Student: The target is a CYTH domain-containing protein from unclassified Acidobacteriota: MTTSLRAVISAEICAKLKALGYARSNRIRLYGEEYEVVSDPFGKDDGVAVEVTTAKERTPRTLKLPKMILRMVSQSRKAA

The starting nanobody is: EVQLVESGGGLVQPGGSLRLSCAASDYTFRIDVMGWYRQAPGKGREFVAAITWFGSIKYADSVKGRFTISRDNSKNTVYLQMNSLRAEDTAVYYCAALVYSGSYKTYWGQGTQVTVSS

Modelled complex:
């Protein structure tokens, strides 16, 4: 069983998250708040993050994406 | 606690259409992501589609062009319009909701059977 670093931070996972709107110039809602995304997704530690701003804080900061969202966009391999 | 109720499943011929609905029962909470998964007999649970609060959408490759996900945020309801159905779409379809209340939880519906058969 290899839930490898590749599965967590792979370019494929970042592309799927980008397609789901976690991407530059989009508005998103996470952690009970709304953000403007100012970067595309990138690997950070053992997960994926974006840079964001809010109406109250215009200085960009790193926002880690919840692991549940990473799991949501990851598909199981077919049994074959 | 959020409860999800699916409806709209049934038996349909190949090439036919079905529309699934899933309503969150209790609250005016903003649900960050809603989506659909499916599980056919003898297979693992498979991602079908997801939609974010602001309407960004991801489909599994196997359903692109045939299925359409949408949501009505005022009703905390997600829909799946399934067109051009094929036998391989036969599965139990599960609604999922990703909700933040101090931490993230994923809530699942009980599932609705979709059967595509002659």
């Amino acid at each position: 069983m290899t839930t490898s670093l590749r599965a967590v931070i792979s370019a494929e996972i970042c592309a799927k998250l980008k397609a789901l709107g976690y991407a530059r110039s989009n508005r998103i809602r996470l952690y009970g708040e709304e953000y403007e995304v100012v970067s595309d997704p990138f690997g950070k530690d053992d997960g994926v993050a974006v840079e964001v701003t809010t109406a109250k804080e215009r200085t960009p900061r790193t926002l880690k994406l919840p692991k549940m969202i990473l799991r949501m966009v990851s598909q199981s391999r077919k049994a074959a | 606690e959020v409860q999800l109720v699916e409806s709209g499943g049934g038996l349909v011929q190949p090439g036919g259409s079905l529309r699934l609905s899933c309503a969150a029962s209790d609250y005016t909470f903003r649900i960050d992501v809603m989506g659909w998964y499916r599980q056919a007999p003898g297979k693992g649970r498979e991602f079908v589609a997801a939609i974010t609060w602001f309407g960004s959408i991801k489909y599994a490759d196997s359903v692109k062009g045939r299925f359409t996900i949408s949501r009505d945020n005022s009703k905390n309801t997600v829909y799946l319009q399934m067109n051009s159905l094929r036998a391989e779409d036969t599965a139990v379809y599960y609604c999922a909701a990703l909700v933040y209340s101090g931490s993230y939880k994923t809530y699942w519906g009980q599932g609705t059977q979709v059967t595509v058969s002659s």

Tutor: Every structure and binding effect here is a computed prediction, not a laboratory measurement.

Student: Numbering sequentially, binder Asp32 forms a salt bridge with target Arg29, and binder Phe54 lies against target Arg27, Ile28, Arg29 and Glu34. Which way do Asp32Glu and Phe54Val shift affinity?

Tutor: Downward, in the prediction. No reliable pose emerges, though valine may be too short to cover those strand residues.

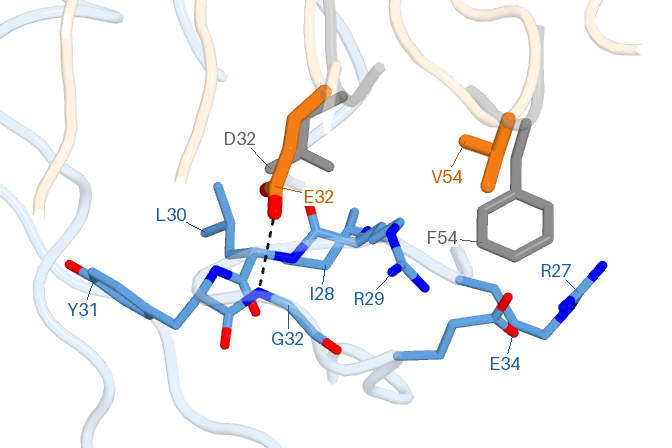
Asp32Glu and Phe54Val near target Arg29 and Glu34, with old side chains gray, new ones orange and target residues blue. These views use one predicted model apiece and draw its polar contacts as dashes; the text counts only contacts that most of the models share.

Student: Binder Tyr100 touches target Tyr31. Asp32Lys with Tyr100Phe: keep, cut or indifferent?

Tutor: Cut; predicted binding worsens greatly. The pose is uncertain, but lysine could repel target Arg29, which aspartate attracts.

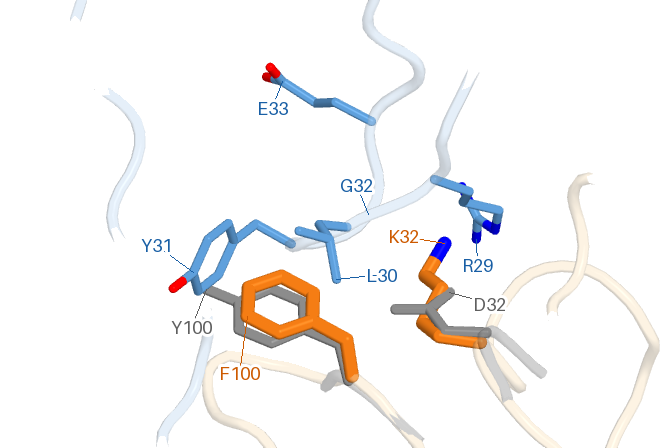
Asp32Lys and Tyr100Phe, overlaid on the earlier pose, near target Arg29 and Tyr31.

Student: Binder Arg30 sits against the similarly charged target Arg29. What's the outcome of Arg30Tyr with Phe54Leu?

Tutor: A large predicted reduction. Without a dependable pose, the contacts cannot explain it.

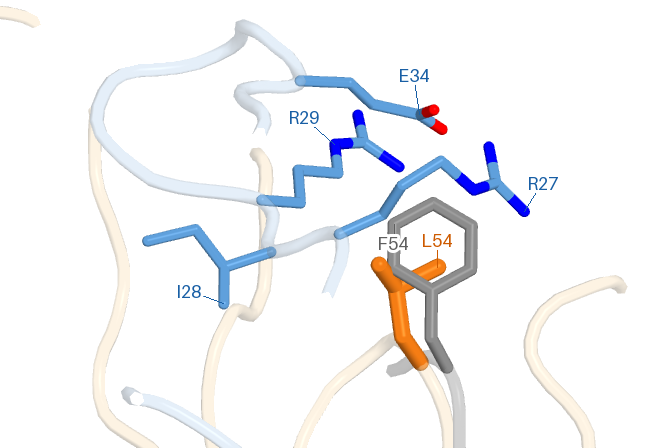
Phe54Leu beside target Arg27, Ile28, Arg29 and Glu34.

Student: Binder Ala50, in CDR2, grazes target Leu20. Which way does Ala50Gly move affinity?

Tutor: Downward, as modelled. Glycine only brushes target Met72, though binder Leu98 and Thr106 gain packing on target Pro66 and Met68, respectively. Losing the methyl may loosen the backbone.

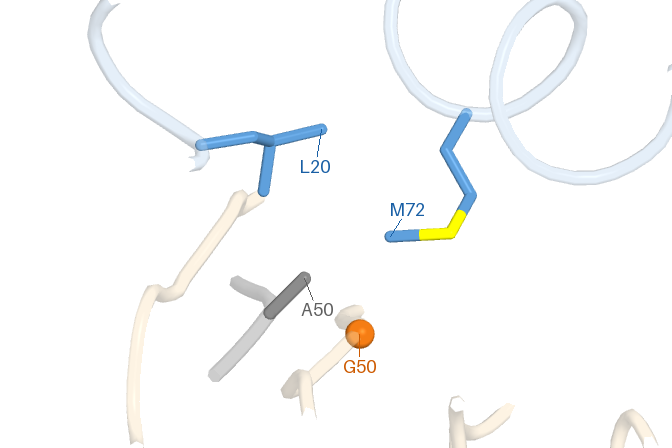
Ala50Gly near target Leu20 and Met72.

Student: Binder Thr106, in CDR3, just reaches target Met68. Your call on Thr106Val?

Tutor: Keep; predicted binding improves, making this the template, the best design so far, on which further steps build. Valine packs against Met68, probably because a methyl suits that nonpolar neighbor better than a hydroxyl does.

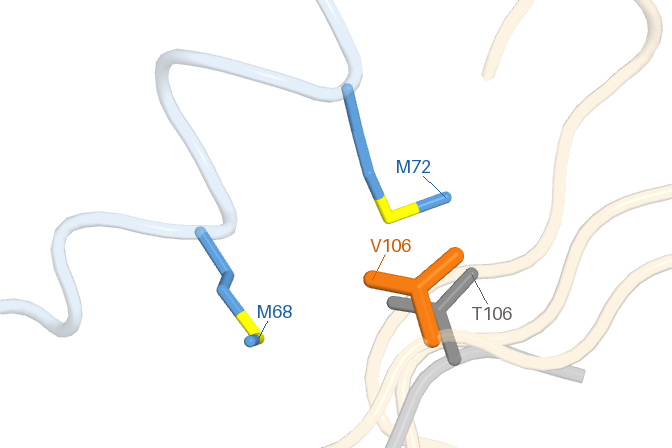
Thr106Val near target Met68 and Met72.

Student: In CDR2, Phe54 now touches target Arg27, Ile28 and Glu34, while Ser56 meets target Leu20. What comes of Phe54Asn with Ser56Asn?

Tutor: Reduced predicted binding. Asn56 retains the Leu20 contact, but Asn54 only skims the target, suggesting the ring's packing is missed.

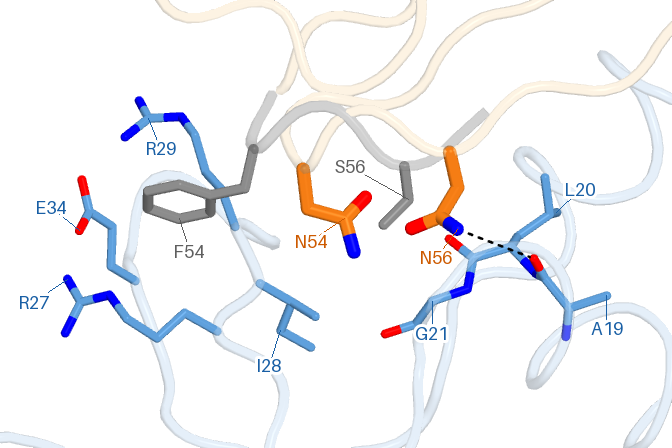
Phe54Asn and Ser56Asn near target Leu20, Arg27 and Ile28.

Student: Binder Lys58 rests on target Val73, and Ser56 still meets target Leu20. Which direction for Ser56Gly with Lys58Asn?

Tutor: Sharply upward in predicted affinity, and both join the template. The pose shifts: Asn58 packs against Leu20, Gly56 makes only glancing contact, and binder Ile57 gains a backbone hydrogen bond with target Ala19. Binder Phe47 reaches target Ser76, and binder Ala50 settles on target Met72, which binder Val33 and Tyr37 leave. Less bulk and less positive charge may let CDR2 approach the helix carrying target Lys16.

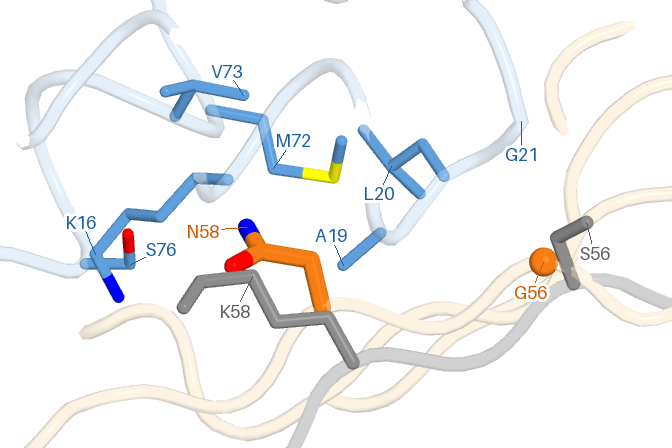
Lys58Asn and Ser56Gly near target Lys16, Ala19, Leu20 and Val73.

Student: With Ala50 now against target Met72, is Ala50Asn worth keeping?

Tutor: Cut it; computed binding worsens. Asn50 scarcely reaches target Leu20 and Met72. Binder Phe47 loses target Met72 and Ser76, and binder Asp61 loses a salt bridge to target Lys16. Since glycine also falls short, this spot seems to prefer a small nonpolar side chain.

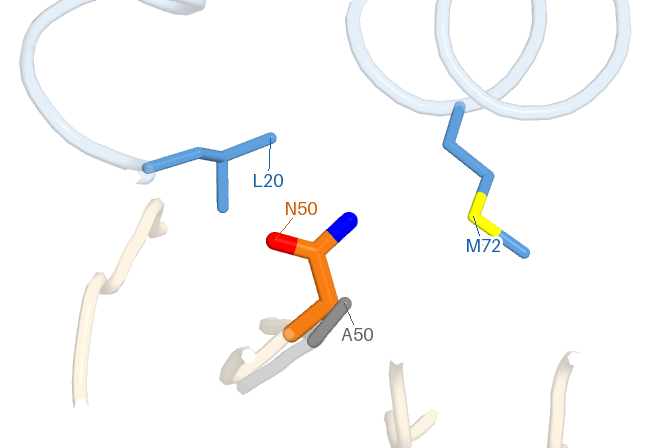
Ala50Asn near target Leu20 and Met72.

Student: Binder Arg30, still beside target Arg29, now also pairs with target Glu34. Binder Leu98 touches target Met68 and Ile69. What's the outcome of Arg30Ala with Leu98Phe?

Tutor: A predicted improvement, and both enter the template. Ala30 still touches Arg29, and Phe98 lies against Met68. Binder Asp32 gains hydrogen bonds to the backbone of target Tyr31 and Gly32, and binder Asn58 gains one to target Ser76. Relieved repulsion or aromatic packing could be responsible; this step cannot separate them.

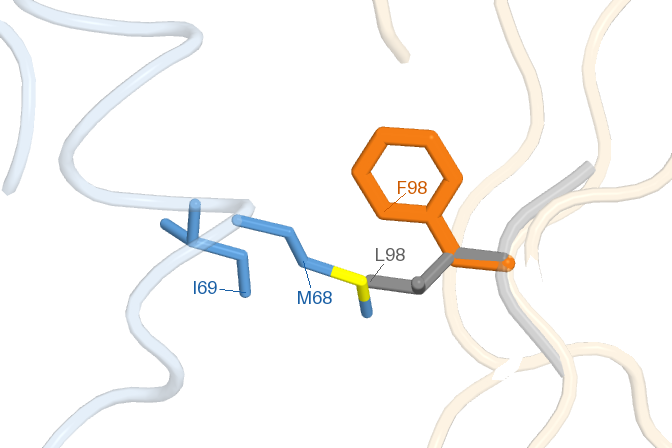
Leu98Phe beside target Met68 and Ile69.

Student: Binder Asn58 hydrogen-bonds to target Lys16 and Ser76 and touches Leu20. Where does Asn58Lys send affinity?

Tutor: Far downward, by prediction. Lysine lands near Lys16, and binder Ile57 and Tyr59 lose their backbone bonds to target Ala19 and Lys16. Charge repulsion is the likely cause, which suggests Asn58 matters in the earlier paired gain.

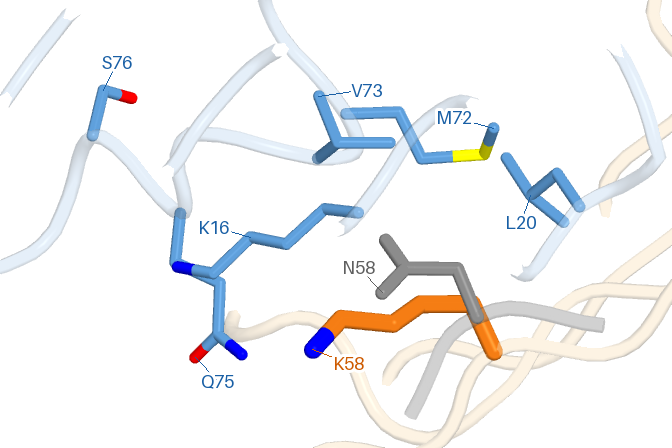
Asn58Lys near target Lys16, Leu20 and Ser76.

Student: Binder Asp32 holds target Arg29, Tyr31 and Gly32, while binder Ile57 bonds to target Ala19. Keep or cut Asp32Tyr with Ile57Thr?

Tutor: Cut; modelled binding weakens. Thr57 keeps its backbone bond and adds one to target Leu20. Tyr32 packs against target Leu30, Pro66 and Ile69, which probably fails to repay the lost polar contacts.

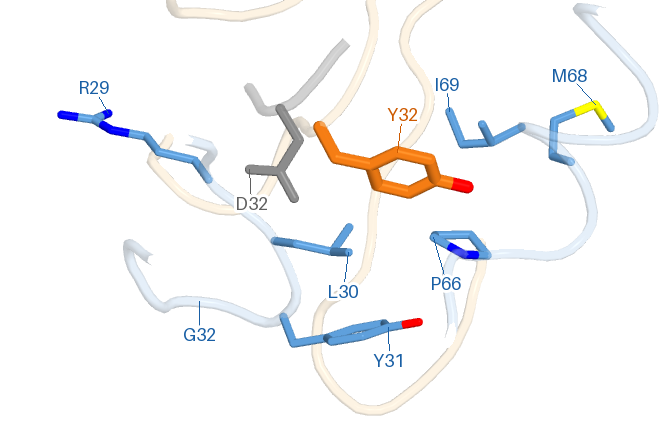
Asp32Tyr near target Arg29, Leu30, Pro66 and Ile69.

Student: Binder Phe54 covers target Arg27, Ile28, Arg29 and Glu34. What does Phe54Trp do?

Tutor: It greatly reduces predicted binding. Tryptophan retains only Ile28, and binder Asp32 loses its bonds to the target backbone. The bigger ring may push the interface out of register.

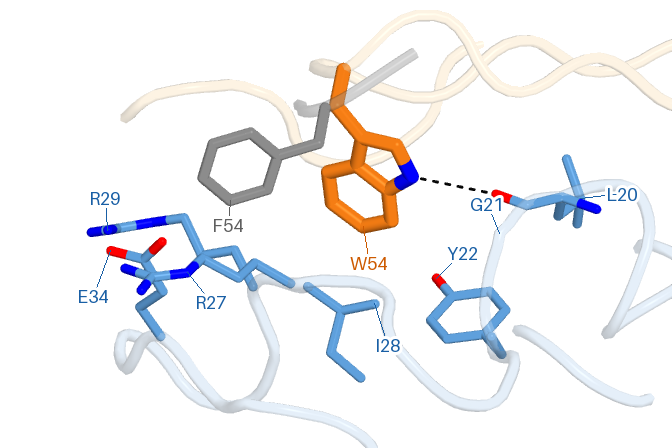
Phe54Trp near target Arg27, Ile28, Arg29 and Glu34.

Student: From those same contacts, which way does Phe54Met shift affinity?

Tutor: Neither way; expected affinity is about unchanged, and the template keeps phenylalanine. Methionine touches target Ile28 and Glu34, so a flexible nonpolar chain apparently fills enough of the space.

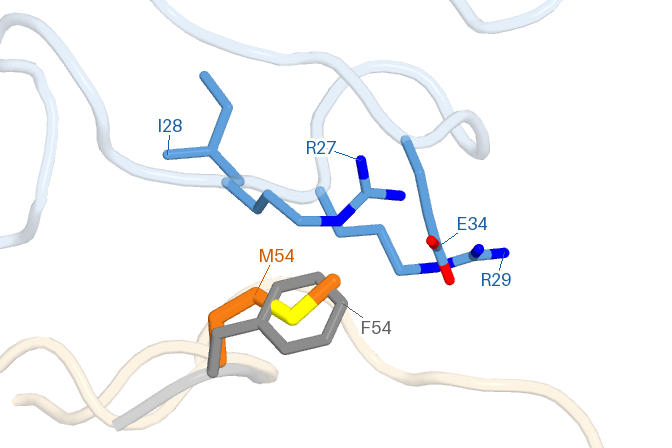
Phe54Met beside target Ile28 and Glu34.

Student: With Phe54 on that patch and Tyr100 on target Tyr31, what's your call on Phe54Asn with Tyr100Pro?

Tutor: Cut; predicted binding falls steeply. Asn54 touches target Ile28 and hydrogen-bonds to the backbone of Arg29, while Pro100 meets target Tyr31 and Gly32. Lost aromatic surface or a constrained CDR3 could each contribute.

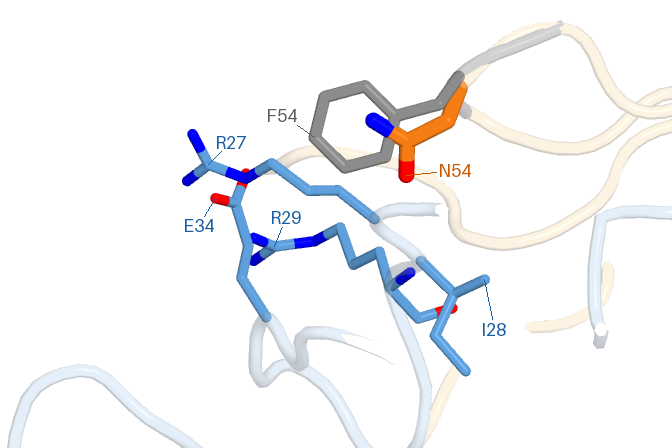
Phe54Asn beside target Ile28 and Arg29.

Student: Binder Ala30 touches target Arg29, and Tyr100 remains on target Tyr31. What results from Ala30Tyr with Tyr100Leu?

Tutor: A large computed reduction. Tyr30 keeps the Arg29 contact, while Leu100 makes a backbone bond with Tyr31 and packs against target Pro66, Met68 and Ile69. Binder Asp32 and Tyr104 lose their bonds to the target backbone, which may outweigh those gains.

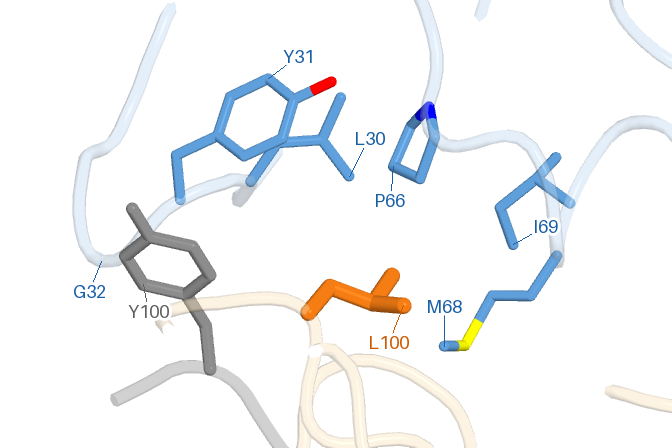
Tyr100Leu near target Tyr31, Pro66, Met68 and Ile69.

Student: Binder Tyr104 bonds to the backbone of target Tyr31 and touches that residue, Pro66 and Met68. Which direction for Tyr104Leu with Phe54Ala?

Tutor: Strongly downward in predicted affinity, with no trustworthy pose. Removing rings from separate patches plausibly leaves too little to anchor the binder.

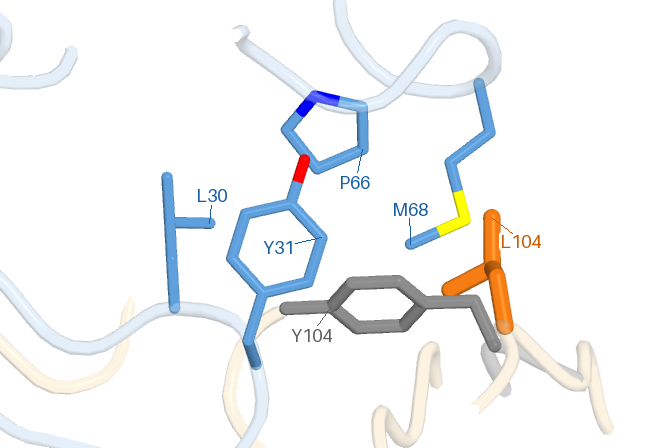
Tyr104Leu, overlaid on the earlier pose, near target Tyr31, Pro66 and Met68.

Student: Binder Asp32 has its salt bridge to target Arg29 and its bonds to target Tyr31 and Gly32. Asp32Glu alone: keep, cut or indifferent?

Tutor: Indifferent; predicted binding is about flat, so aspartate stays. Glutamate loses the salt bridge but touches target Arg29 and Leu30 and keeps the bonds to the backbone, suggesting those matter more.

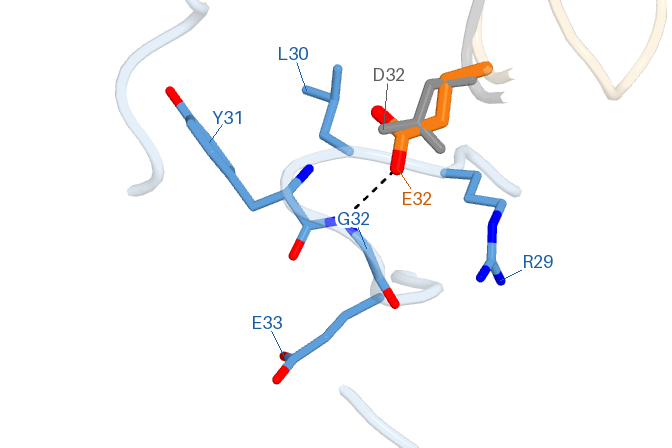
Asp32Glu near target Arg29, Leu30, Tyr31 and Gly32.

Student: Which design is best overall?

Tutor: The template carrying Arg30Ala, Ser56Gly, Lys58Asn, Leu98Phe and Thr106Val. It has a confidently modelled interface and is predicted to bind far better than the start: EVQLVESGGGLVQPGGSLRLSCAASDYTFAIDVMGWYRQAPGKGREFVAAITWFGGINYADSVKGRFTISRDNSKNTVYLQMNSLRAEDTAVYYCAAFVYSGSYKVYWGQGTQVTVSS

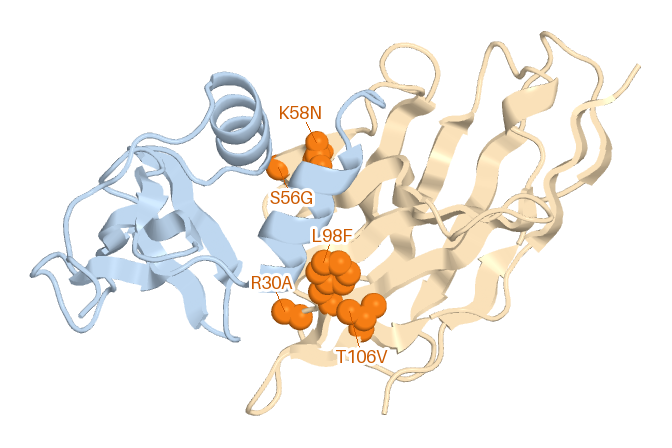
The final complex, with the target pale blue, the binder pale orange and the changed side chains as orange spheres.

Student: What does this target want from a binder?

Tutor: The predictions favor a neutral hydrogen-bonding asparagine at binder position 58, with the neighboring backbone bonded to target Lys16 and Ala19. They favor aspartate or glutamate at 32, reaching the backbone of target Tyr31 and Gly32, and phenylalanine or methionine at 54, over target Ile28.

Alanine suits position 50, against target Met72, and valine is favored at 106, although its packing on target Met68 is not evident in the final complex. Binder Tyr100 and Tyr104 against target Tyr31 look worth retaining, as do Ala30, Gly56 and Phe98, but all are judged only in paired mutations.

The predictions disfavor positive charge near target Lys16, and possibly near target Arg29. They also argue against tryptophan at 54, glycine or asparagine at 50, and mutations that give up the hydrogen bonds to the target's Tyr31 loop.